Designing an antibody Fv against dihydroneopterin aldolase

Dihydroneopterin aldolase is a bacterial enzyme of folate synthesis. The site considered here combines a helical surface, bearing Phe77, Glu84 and Asp85, with loop residues including Trp14, Arg66 and His67.

No.

The target sequence is MDRIFIDELRVEAWVGIYPRERGARQTIELNLEFGVPDAAAQHDDIADTIDYAEVIARIRKELGERHFNLLETLGEFVVAMLTEDFGAPWVKISIAKTGVARGVKRVGVAIERGKLA

The starting Fv is VH: EVKLVESGGDLVKPGGSLKLSCAASGFTSKDFWMSWVRQTPDKRLEWVATITRKGSLKYYPDSVKGRFTISRDNAKNTLYLQIDSLKSEDTAIYFCARSEGFGYMAYWGQGTSVTVSS VL: DIVMTQSPATLSVTPGDRVSLSCRASQTVLKNLHWYQQKSHESPRLLIKFASESISGIPSRFSGSGSGSDFTLSINSVEPEDVGVYYCQNDFSFSFTFGGGTKLEIK

Backbone model:
């Protein structure tokens, strides 16, 4: 199965449970990898594949306009977007933020859903 | 014409269970998020469940989490709400609605009445 | 959860009056605030989306304003058919919450 990847996507998002995190967006880093339908490579047609520019735009819009308490919840929302709205049969993502704890460069979550078959 | 018709409301005893249905017509159900909202006797509106287009995510407020289960059958254009461990505070008119993502609800059904009484 | 507080609870007015209904959120919801009307024995009906965006089929006398945590629904010239309860609703978090409603009565 062919896969698309989007590395080091930086997004301004409303995330976190602390009062200081509810007053402004935070920069998070996403790394995305997802499968495409098998027919896409055979026809050289954007209608047969996933438009990664639209994925990026959609993520920026949704994460900028809605508050998430946890990175895990944000991650599940992005996974659902890729699988349900873009038709990805398999998705692997990671999401991280920086400066959350002393001595920690970044903290994040990784989520994998679907089948590579 | 978009139309939503709820059914399955009844008089039930505390601790019982009930399954509500919502038949959708005039649109393709799998293209939209769907929600359940209830109106209690004091006329307050309370959101109780939302489901994504294909059902991969389901959302509930803490007040009903673990007791309510939203589901959908997109081949039948039908939405369901399973209500378990019924409490007197679950007495309400239950509306189904077509949602714009996890957002506003432009189309509502007529509602189905659930009464929980000993 | 984000608490939505509506005031007044009841508003009695004369046809032709300009009225304003208030909705306040316990924290910012940006413009993720929607207004509904419920007439007696009917289901709710969407009036305004995203604080101020109009809905097709809704009379132009209804308008919305505000952002952040303070929102207003205005009825430019109230008509007898506007009797009902008005609700605000936020969708900023993954928990919809509604205000308690404002009942509009006409003399």
């Amino acid at each position: 199965m062919d896969r698309i990847f989007i590395d080091e996507l930086r997004v301004e998002a409303w995330v976190g449970i602390y009062p200081r995190e509810r007053g402004a967006r935070q920069t998070i880093e996403l790394n995305l990898e997802f499968g495409v339908p098998d027919a896409a490579a055979q026809h050289d047609d954007i209608a047969d594949t996933i438009d990664y520019a639209e994925v990026i735009a959609r993520i920026r819009k949704e994460l900028g306009e809605r508050h998430f308490n946890l990175l895990e919840t944000l991650g599940e929302f992005v996974v659902a977007m890729l699988t349900e709205d873009f038709g990805a049969p398999w998705v692997k993502i990671s999401i991280a933020k920086t400066g959350v704890a002393r001595g920690v460069k970044r903290v994040g979550v990784a989520i994998e859903r679907g089948k590579l078959a | 014409e978009v139309k939503l018709v709820e059914s399955g409301g009844d008089l039930v005893k505390p601790g019982g269970s009930l399954k509500l249905s919502c038949a959708a017509s005039g649109f393709t159900s799998k293209d939209f998020w769907m929600s359940w909202v209830r109106q209690t006797p004091d006329k307050r509106l309370e959101w109780v469940a939302t489901i994504t287009r294909k059902g991969s995510l389901k959302y509930y407020p803490d007040s009903v989490k673990g007791r309510f289960t939203i589901s959908r059958d997109n081949a039948k254009n039908t939405l369901y709400l399973q209500i378990d461990s019924l409490k007197s505070e679950d007495t309400a008119i239950y509306f189904c609605a077509r949602s714009e993502g996890f957002g506003y609800m432009a189309y509502w059904g007529q509602g189905t009445s659930v009464t929980v009484s000993s | 959860d984000i608490v939505m507080t509506q005031s007044p609870a009841t508003l009695s007015v004369t046809p032709g009056d300009r009225v304003s209904l208030s909705c306040r959120a316990s924290q910012t919801v940006l413009k993720n605030l929607h207004w509904y009307q419920q007439k007696s024995h009917e289901s709710p009906r969407l009036l305004i989306k995203f604080a101020s965006e109009s809905i097709s089929g809704i009379p132009s006398r209804f308008s919305g304003s505000g952002s952040g945590s303070d929102f207003t629904l205005s009825i430019n010239s109230v008509e007898p058919e506007d009797v009902g309860v008005y609700y605000c609703q936020n969708d900023f978090s993954f928990s919809f919450t509604f205000g308690g409603g404002t009942k509009l009565e006409i003399k």

Residues are numbered sequentially along each chain, not by an antibody convention; those marked VH or VL belong to the binder. Every structure and binding outcome here is computed rather than measured. Each round modifies the running best, and its swaps are carried forward only if predicted binding improves.

Round 1 puts arginine in place of VH Gly55, whose backbone hydrogen-bonds to target Glu84, and histidine in place of VL Asn32, which bonds to the backbone of target Glu65. In our computational screen, the pair is predicted to weaken binding greatly. No reliable pose emerges; either larger side chain may crowd a close polar contact.

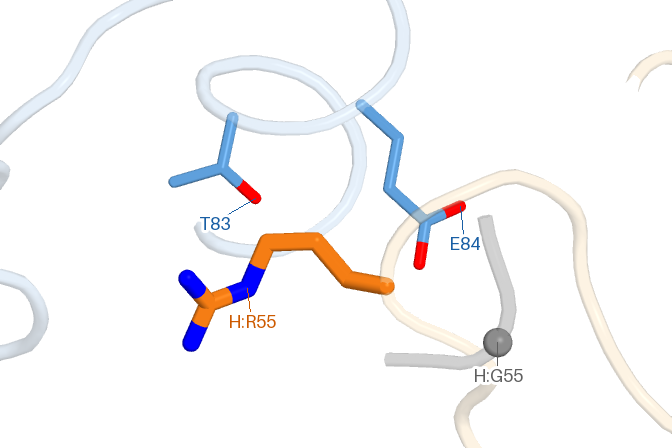
Arginine in place of VH Gly55 near target Thr83 and Glu84, with the old side chain gray, the new one orange and the target blue. Each close-up shows one of several predicted models, with close polar atoms joined by dashes; a bond that most other predictions lack is treated as absent in the text.

Round 2 puts glycine in place of VH Ser56, which hydrogen-bonds to target Glu84 through backbone and side chain, and tyrosine in place of VL Leu30, which rests against target Trp14. Here, predicted binding gets much worse. The Fv's placement becomes uncertain, perhaps because glycine lacks the hydroxyl or tyrosine is too bulky.

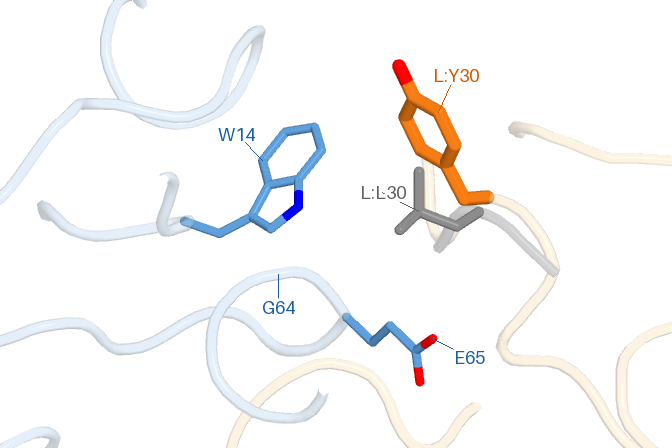
Tyrosine in place of VL Leu30, overlaid on the earlier pose, with target Trp14, Gly64 and Glu65.

Round 3 puts tyrosine in place of both VL Gln27, which grazes target Arg22, and VL Phe96, which has no lasting target contact. In silico, these swaps should raise affinity, and both enter the running best. VL Tyr27 lies against Arg22, while VL Tyr96 still makes no regular contact. An aromatic face suits arginine's flat, charged group, a plausible explanation, though neither swap is tested alone.

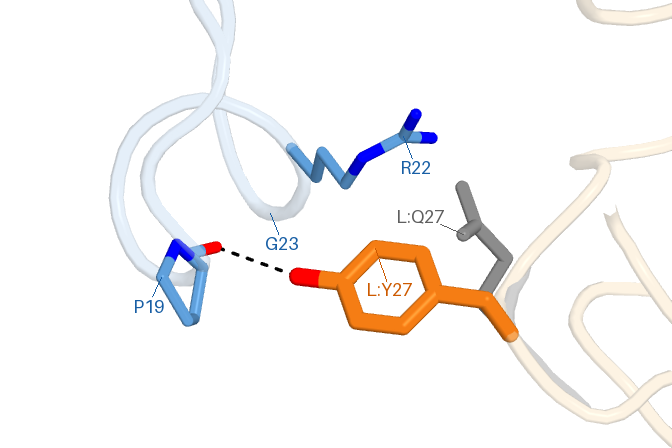
Tyrosine in place of VL Gln27, with target Pro19, Arg22 and Gly23.

Round 4 puts leucine in place of VH Arg53 and asparagine in place of VL Ser93. The arginine forms a salt bridge with target Asp85 and a backbone bond to Glu84, close to the like-charged Arg58; the serine brushes target Arg22, Arg66 and His67. The screen predicts weaker binding. Leucine keeps the backbone bond and touches both acids but cannot pair with their charge, a likely cost. Asparagine only skims target His67 and Asn69.

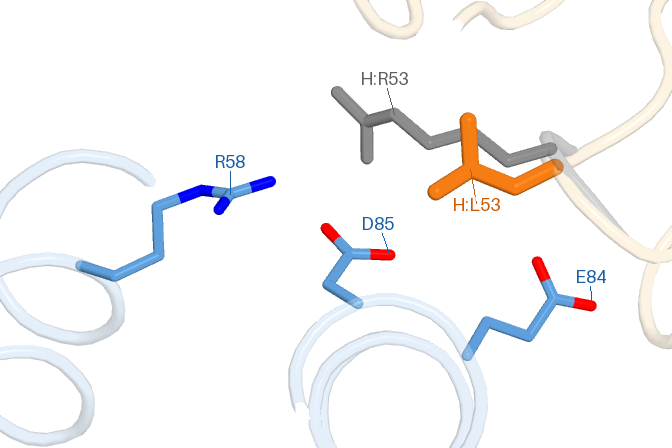
Leucine in place of VH Arg53, with target Arg58, Glu84 and Asp85.

Round 5 puts serine in place of the salt-bridging VH Arg53, arginine in place of VH Lys54, which hydrogen-bonds to target Glu84, and glutamine in place of VL Tyr27, the partner of target Arg22. With these three, modelled binding gets far worse. No dependable complex results, possibly because the salt bridge and aromatic contact are removed together.

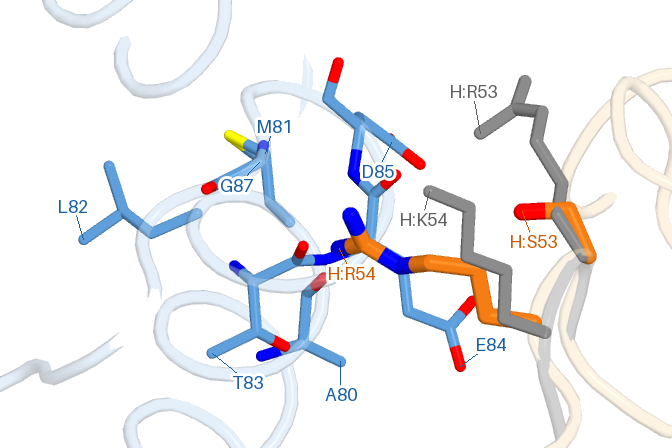
Serine and arginine in place of VH Arg53 and Lys54, overlaid on the earlier pose, near target Glu84 and Asp85.

Round 6 puts phenylalanine in place of VL Tyr27, beside target Arg22, and leucine in place of VL Phe94, which lies against target Arg66, Phe68 and Phe77. In silico, affinity should rise, so both swaps are kept. Each new residue has the same partners as its predecessor, leaving the gain unexplained by contacts.

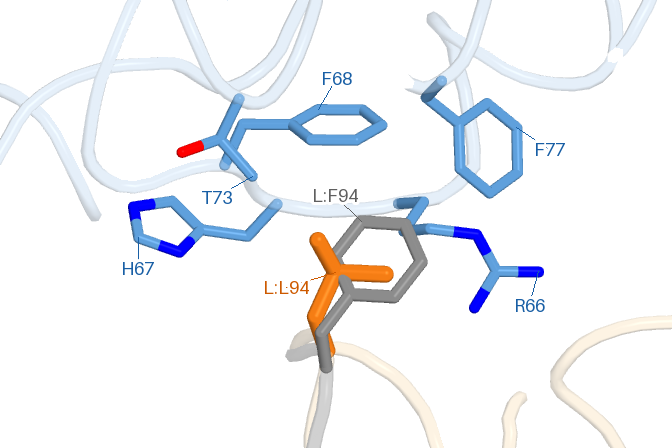
Leucine in place of VL Phe94, with target Arg66, Phe68 and Phe77.

Round 7 puts glutamine in place of VH Gly55, the backbone partner of target Glu84, and arginine in place of VH Tyr59, which grazes target Phe77. The pair is predicted to weaken binding. Glutamine preserves the backbone bond, and arginine just reaches target Thr73. However, VH Leu57 loses target Glu76 and VL Leu94 loses target Arg66, suggesting a looser fit.

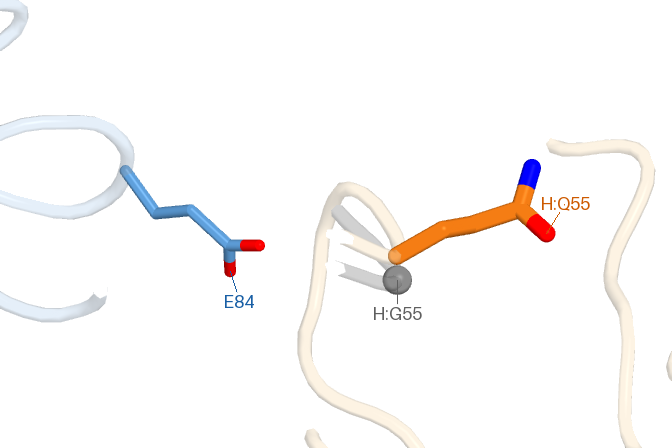
Glutamine in place of VH Gly55, with target Glu84.

Round 8 puts asparagine in place of VH Arg53 and arginine in place of VH Lys54, both bonded to target Glu84, and valine in place of VL Ala51, which lacks a stable target contact. Predicted binding gets much worse. VH Arg54 keeps lysine's contacts and valine adds none, but the bridge to target Asp85 disappears, probably at a cost. Bonds from VH Gly55 to target Glu84 and VL Ser93 to target His67 also go, while VH Phe102 replaces VL Leu94 against target Phe77.

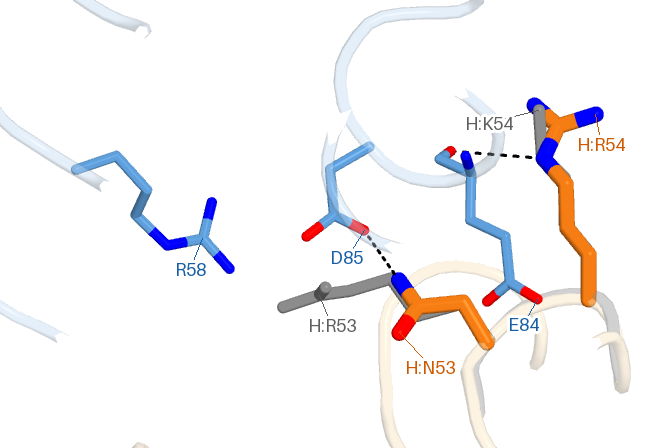
Asparagine and arginine in place of VH Arg53 and Lys54, with target Arg58, Glu84 and Asp85.

Round 9 puts serine in place of VH Arg53, the partner of target Asp85, and glycine in place of VL Ser93, which now hydrogen-bonds to target His67. In silico, this should lower affinity sharply. Both side-chain bonds vanish, which likely explains the fall, and VL Leu94 slips off target Arg66. The backbone bond from VH position 53 to target Glu84 survives but does not seem to suffice.

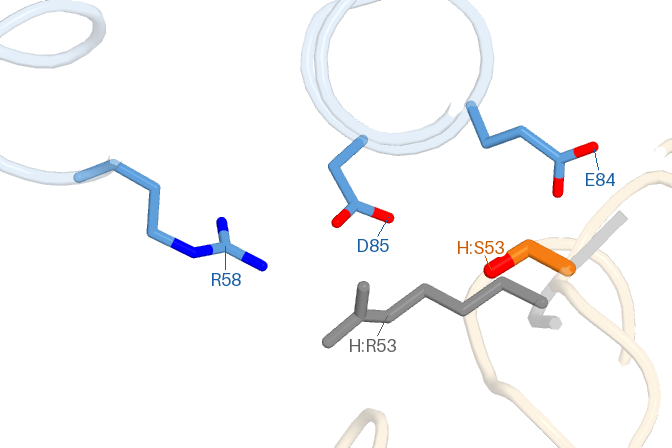
Serine in place of VH Arg53, with target Arg58, Glu84 and Asp85.

Round 10 puts phenylalanine in place of VH Tyr59, lightly touching target Phe77, tyrosine in place of VL Phe27, against target Arg22, and proline in place of VL Ser95, which has no persistent target contact. The screen predicts stronger binding, and all three join the running best. VL Tyr27 covers target Pro19 as well as Arg22, and VH Phe59 grazes target Thr73. VH Phe102 takes over target Arg66, Phe68 and Phe77 from VL Leu94. Proline, itself still out of contact, may reshape its loop to allow this, but no swap can be credited alone.

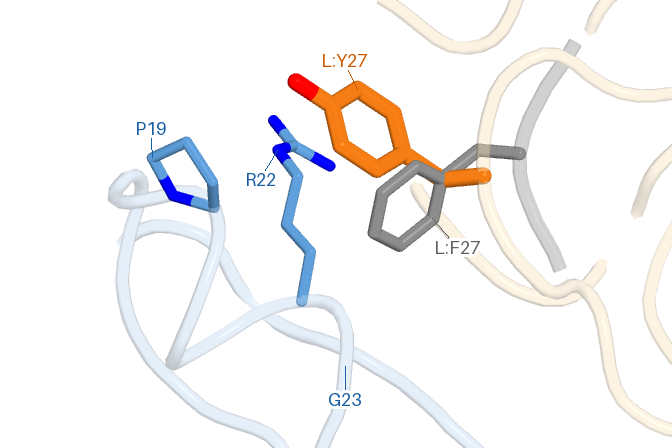
Tyrosine in place of VL Phe27, with target Pro19, Arg22 and Gly23.

Round 11 puts tryptophan in place of VL Asp91, now salt-bridged to target Arg66, and tyrosine in place of VL Ser93, bonded to target His67. For this pair, computed binding gets worse. Tyrosine touches target Arg22 and His67 and bonds to the Arg22 backbone, but tryptophan only brushes Arg66. Elsewhere, VH Leu57 gains target Phe77 and VL Thr28 loses target Trp14. The added surface apparently cannot repay the lost charge pair and serine bond.

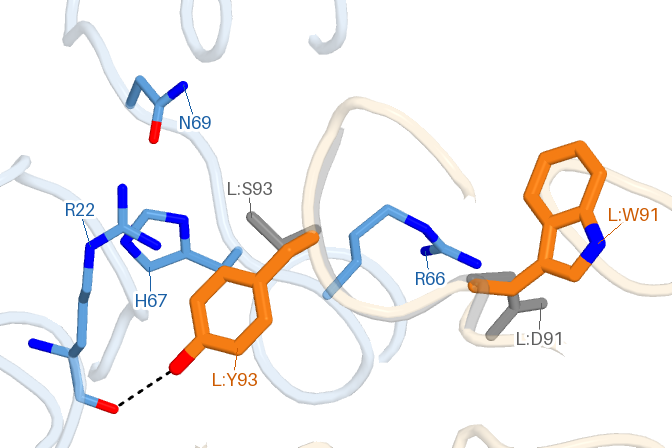
Tryptophan and tyrosine in place of VL Asp91 and Ser93, with target Arg22, Arg66, His67 and Asn69.

Round 12 puts aspartate in place of VH Ser56 and alanine in place of VL Ser93, which hydrogen-bond to target Glu84 and His67 respectively. In silico, affinity should drop steeply. The model finds no convincing arrangement. Both hydroxyls are gone, and aspartate probably repels Glu84.

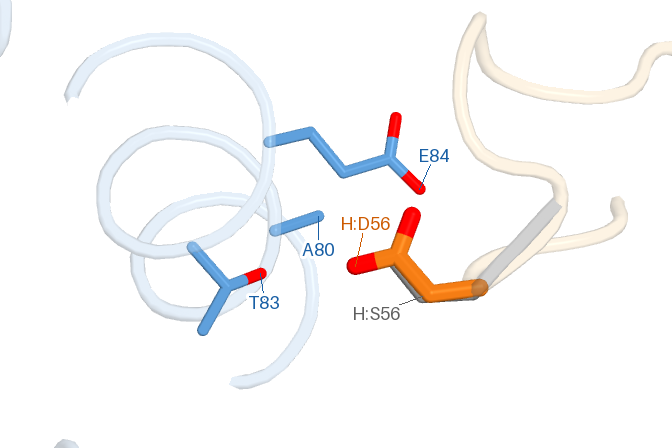
Aspartate in place of VH Ser56, overlaid on the earlier pose, with target Ala80, Thr83 and Glu84.

Round 13 puts lysine in place of VH Arg53, bridged to target Asp85, and isoleucine in place of VL Leu94, now only skimming target His67 and Asn69. Binding is predicted to stay about the same, so the running best stands. Lysine retains the bridge and the backbone bond to target Glu84, suggesting that positive charge matters more than arginine's shape. Isoleucine keeps the same light contacts, while VH Phe102 loses target Phe68.

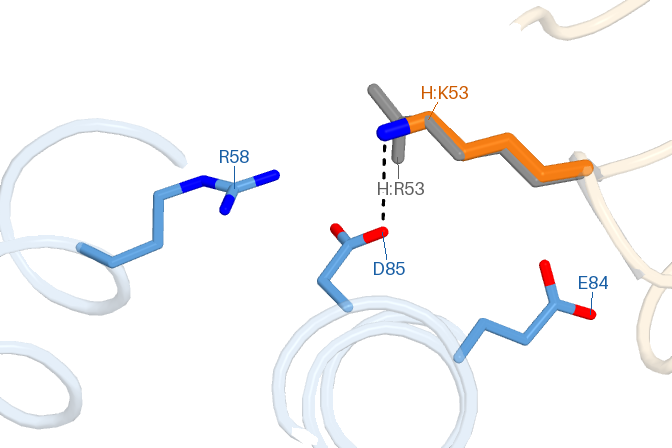
Lysine in place of VH Arg53, with target Arg58, Glu84 and Asp85.

Round 14 puts serine in place of VH Trp33, histidine in place of VH Lys54 and tryptophan in place of VL Tyr27. The old residues touch target Phe77, Glu84, and Pro19 with Arg22, respectively. Modelled binding gets worse. Histidine keeps lysine's contacts, tryptophan trades Pro19 for target His67, and serine leaves Phe77. VH Phe102 also loses target Phe68, and VL Thr28 loses target Trp14. Reduced aromatic packing is a likely cause.

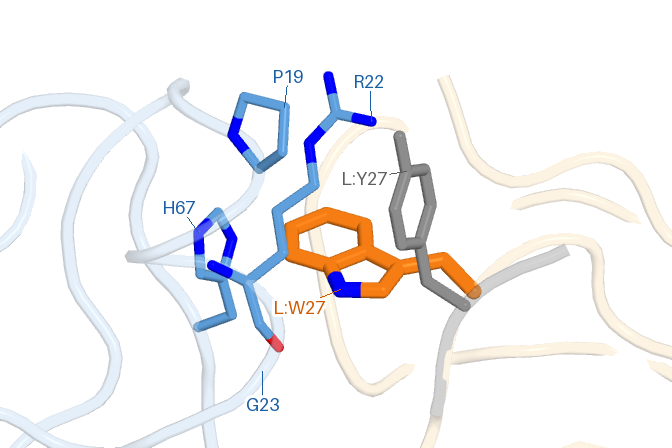
Tryptophan in place of VL Tyr27, with target Pro19, Arg22 and His67.

Round 15 puts isoleucine in place of VL Leu30 and Phe92, and asparagine in place of VL Asp91. Both hydrophobic residues touch target Trp14 and Glu65, the phenylalanine also meets target Arg66 and His67, and the aspartate pairs with Arg66. In silico, affinity should fall greatly. No trustworthy pose remains, plausibly because a broad ring and a salt bridge are lost together.

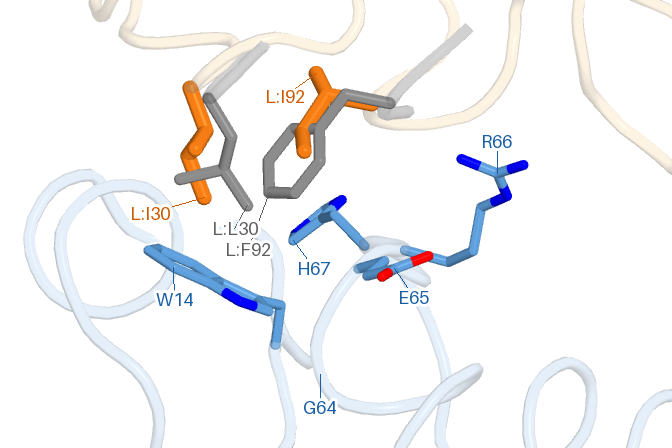
Isoleucine in place of VL Leu30 and Phe92, overlaid on the earlier pose, with target Trp14, Glu65, Arg66 and His67.

Round 16 puts isoleucine in place of VH Trp33, asparagine in place of VH Arg53 and aspartate in place of VL Tyr27, whose partners include target Phe77, Asp85 and Arg22, respectively. The screen predicts far weaker binding. The binding mode is unresolved, probably reflecting the combined loss of two aromatic contacts and a charge pair.

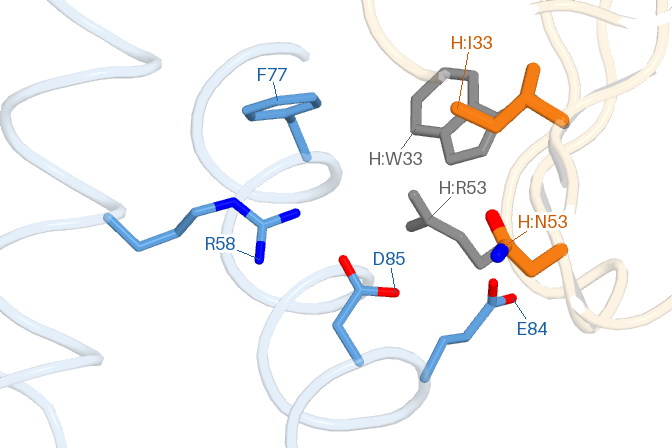
Isoleucine and asparagine in place of VH Trp33 and Arg53, overlaid on the earlier pose, with target Arg58, Phe77, Glu84 and Asp85.

The best design overall comes from round 10. It differs from the start by VH Phe59 and VL Tyr27, Leu94, Pro95 and Tyr96, has a confidently modelled interface, and is predicted to bind far better.

Its sequence is VH: EVKLVESGGDLVKPGGSLKLSCAASGFTSKDFWMSWVRQTPDKRLEWVATITRKGSLKFYPDSVKGRFTISRDNAKNTLYLQIDSLKSEDTAIYFCARSEGFGYMAYWGQGTSVTVSS VL: DIVMTQSPATLSVTPGDRVSLSCRASYTVLKNLHWYQQKSHESPRLLIKFASESISGIPSRFSGSGSGSDFTLSINSVEPEDVGVYYCQNDFSLPYTFGGGTKLEIK

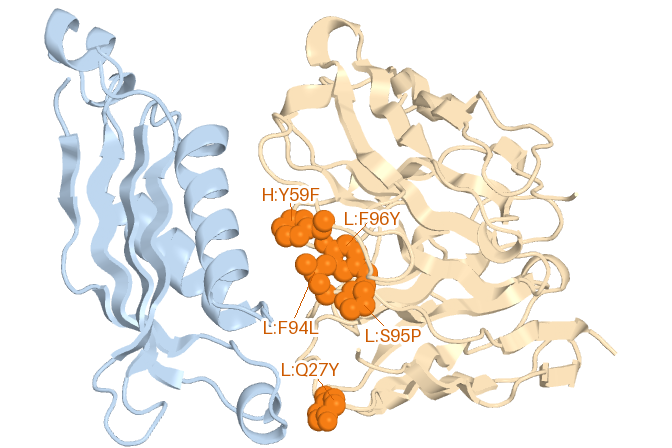
The final complex, with the target pale blue, the binder pale orange and side chains that differ from the start as orange spheres.

For this target, the predictions favor two charge pairs: arginine or lysine at VH 53 for target Asp85, and aspartate at VL 91 for target Arg66. They favor surrounding target Glu84 with hydrogen bonds from VH 52 to 56, retaining Gly55 and Ser56, and keeping VL Ser93 and Asn32 for target His67 and the Glu65 backbone.

Around these polar contacts, they favor rings and hydrophobic side chains: VH Trp33 and Phe102 against target Phe77, VL Leu30 and Phe92 against target Trp14, and tyrosine or phenylalanine at VL 27 against target Arg22. Since every round combines swaps, these preferences remain inferences. The predictions argue against neutralizing either charge pair, placing an acid beside target Glu84, enlarging VH Gly55, or shrinking the rings at VH 33, VL 27 and VL 92.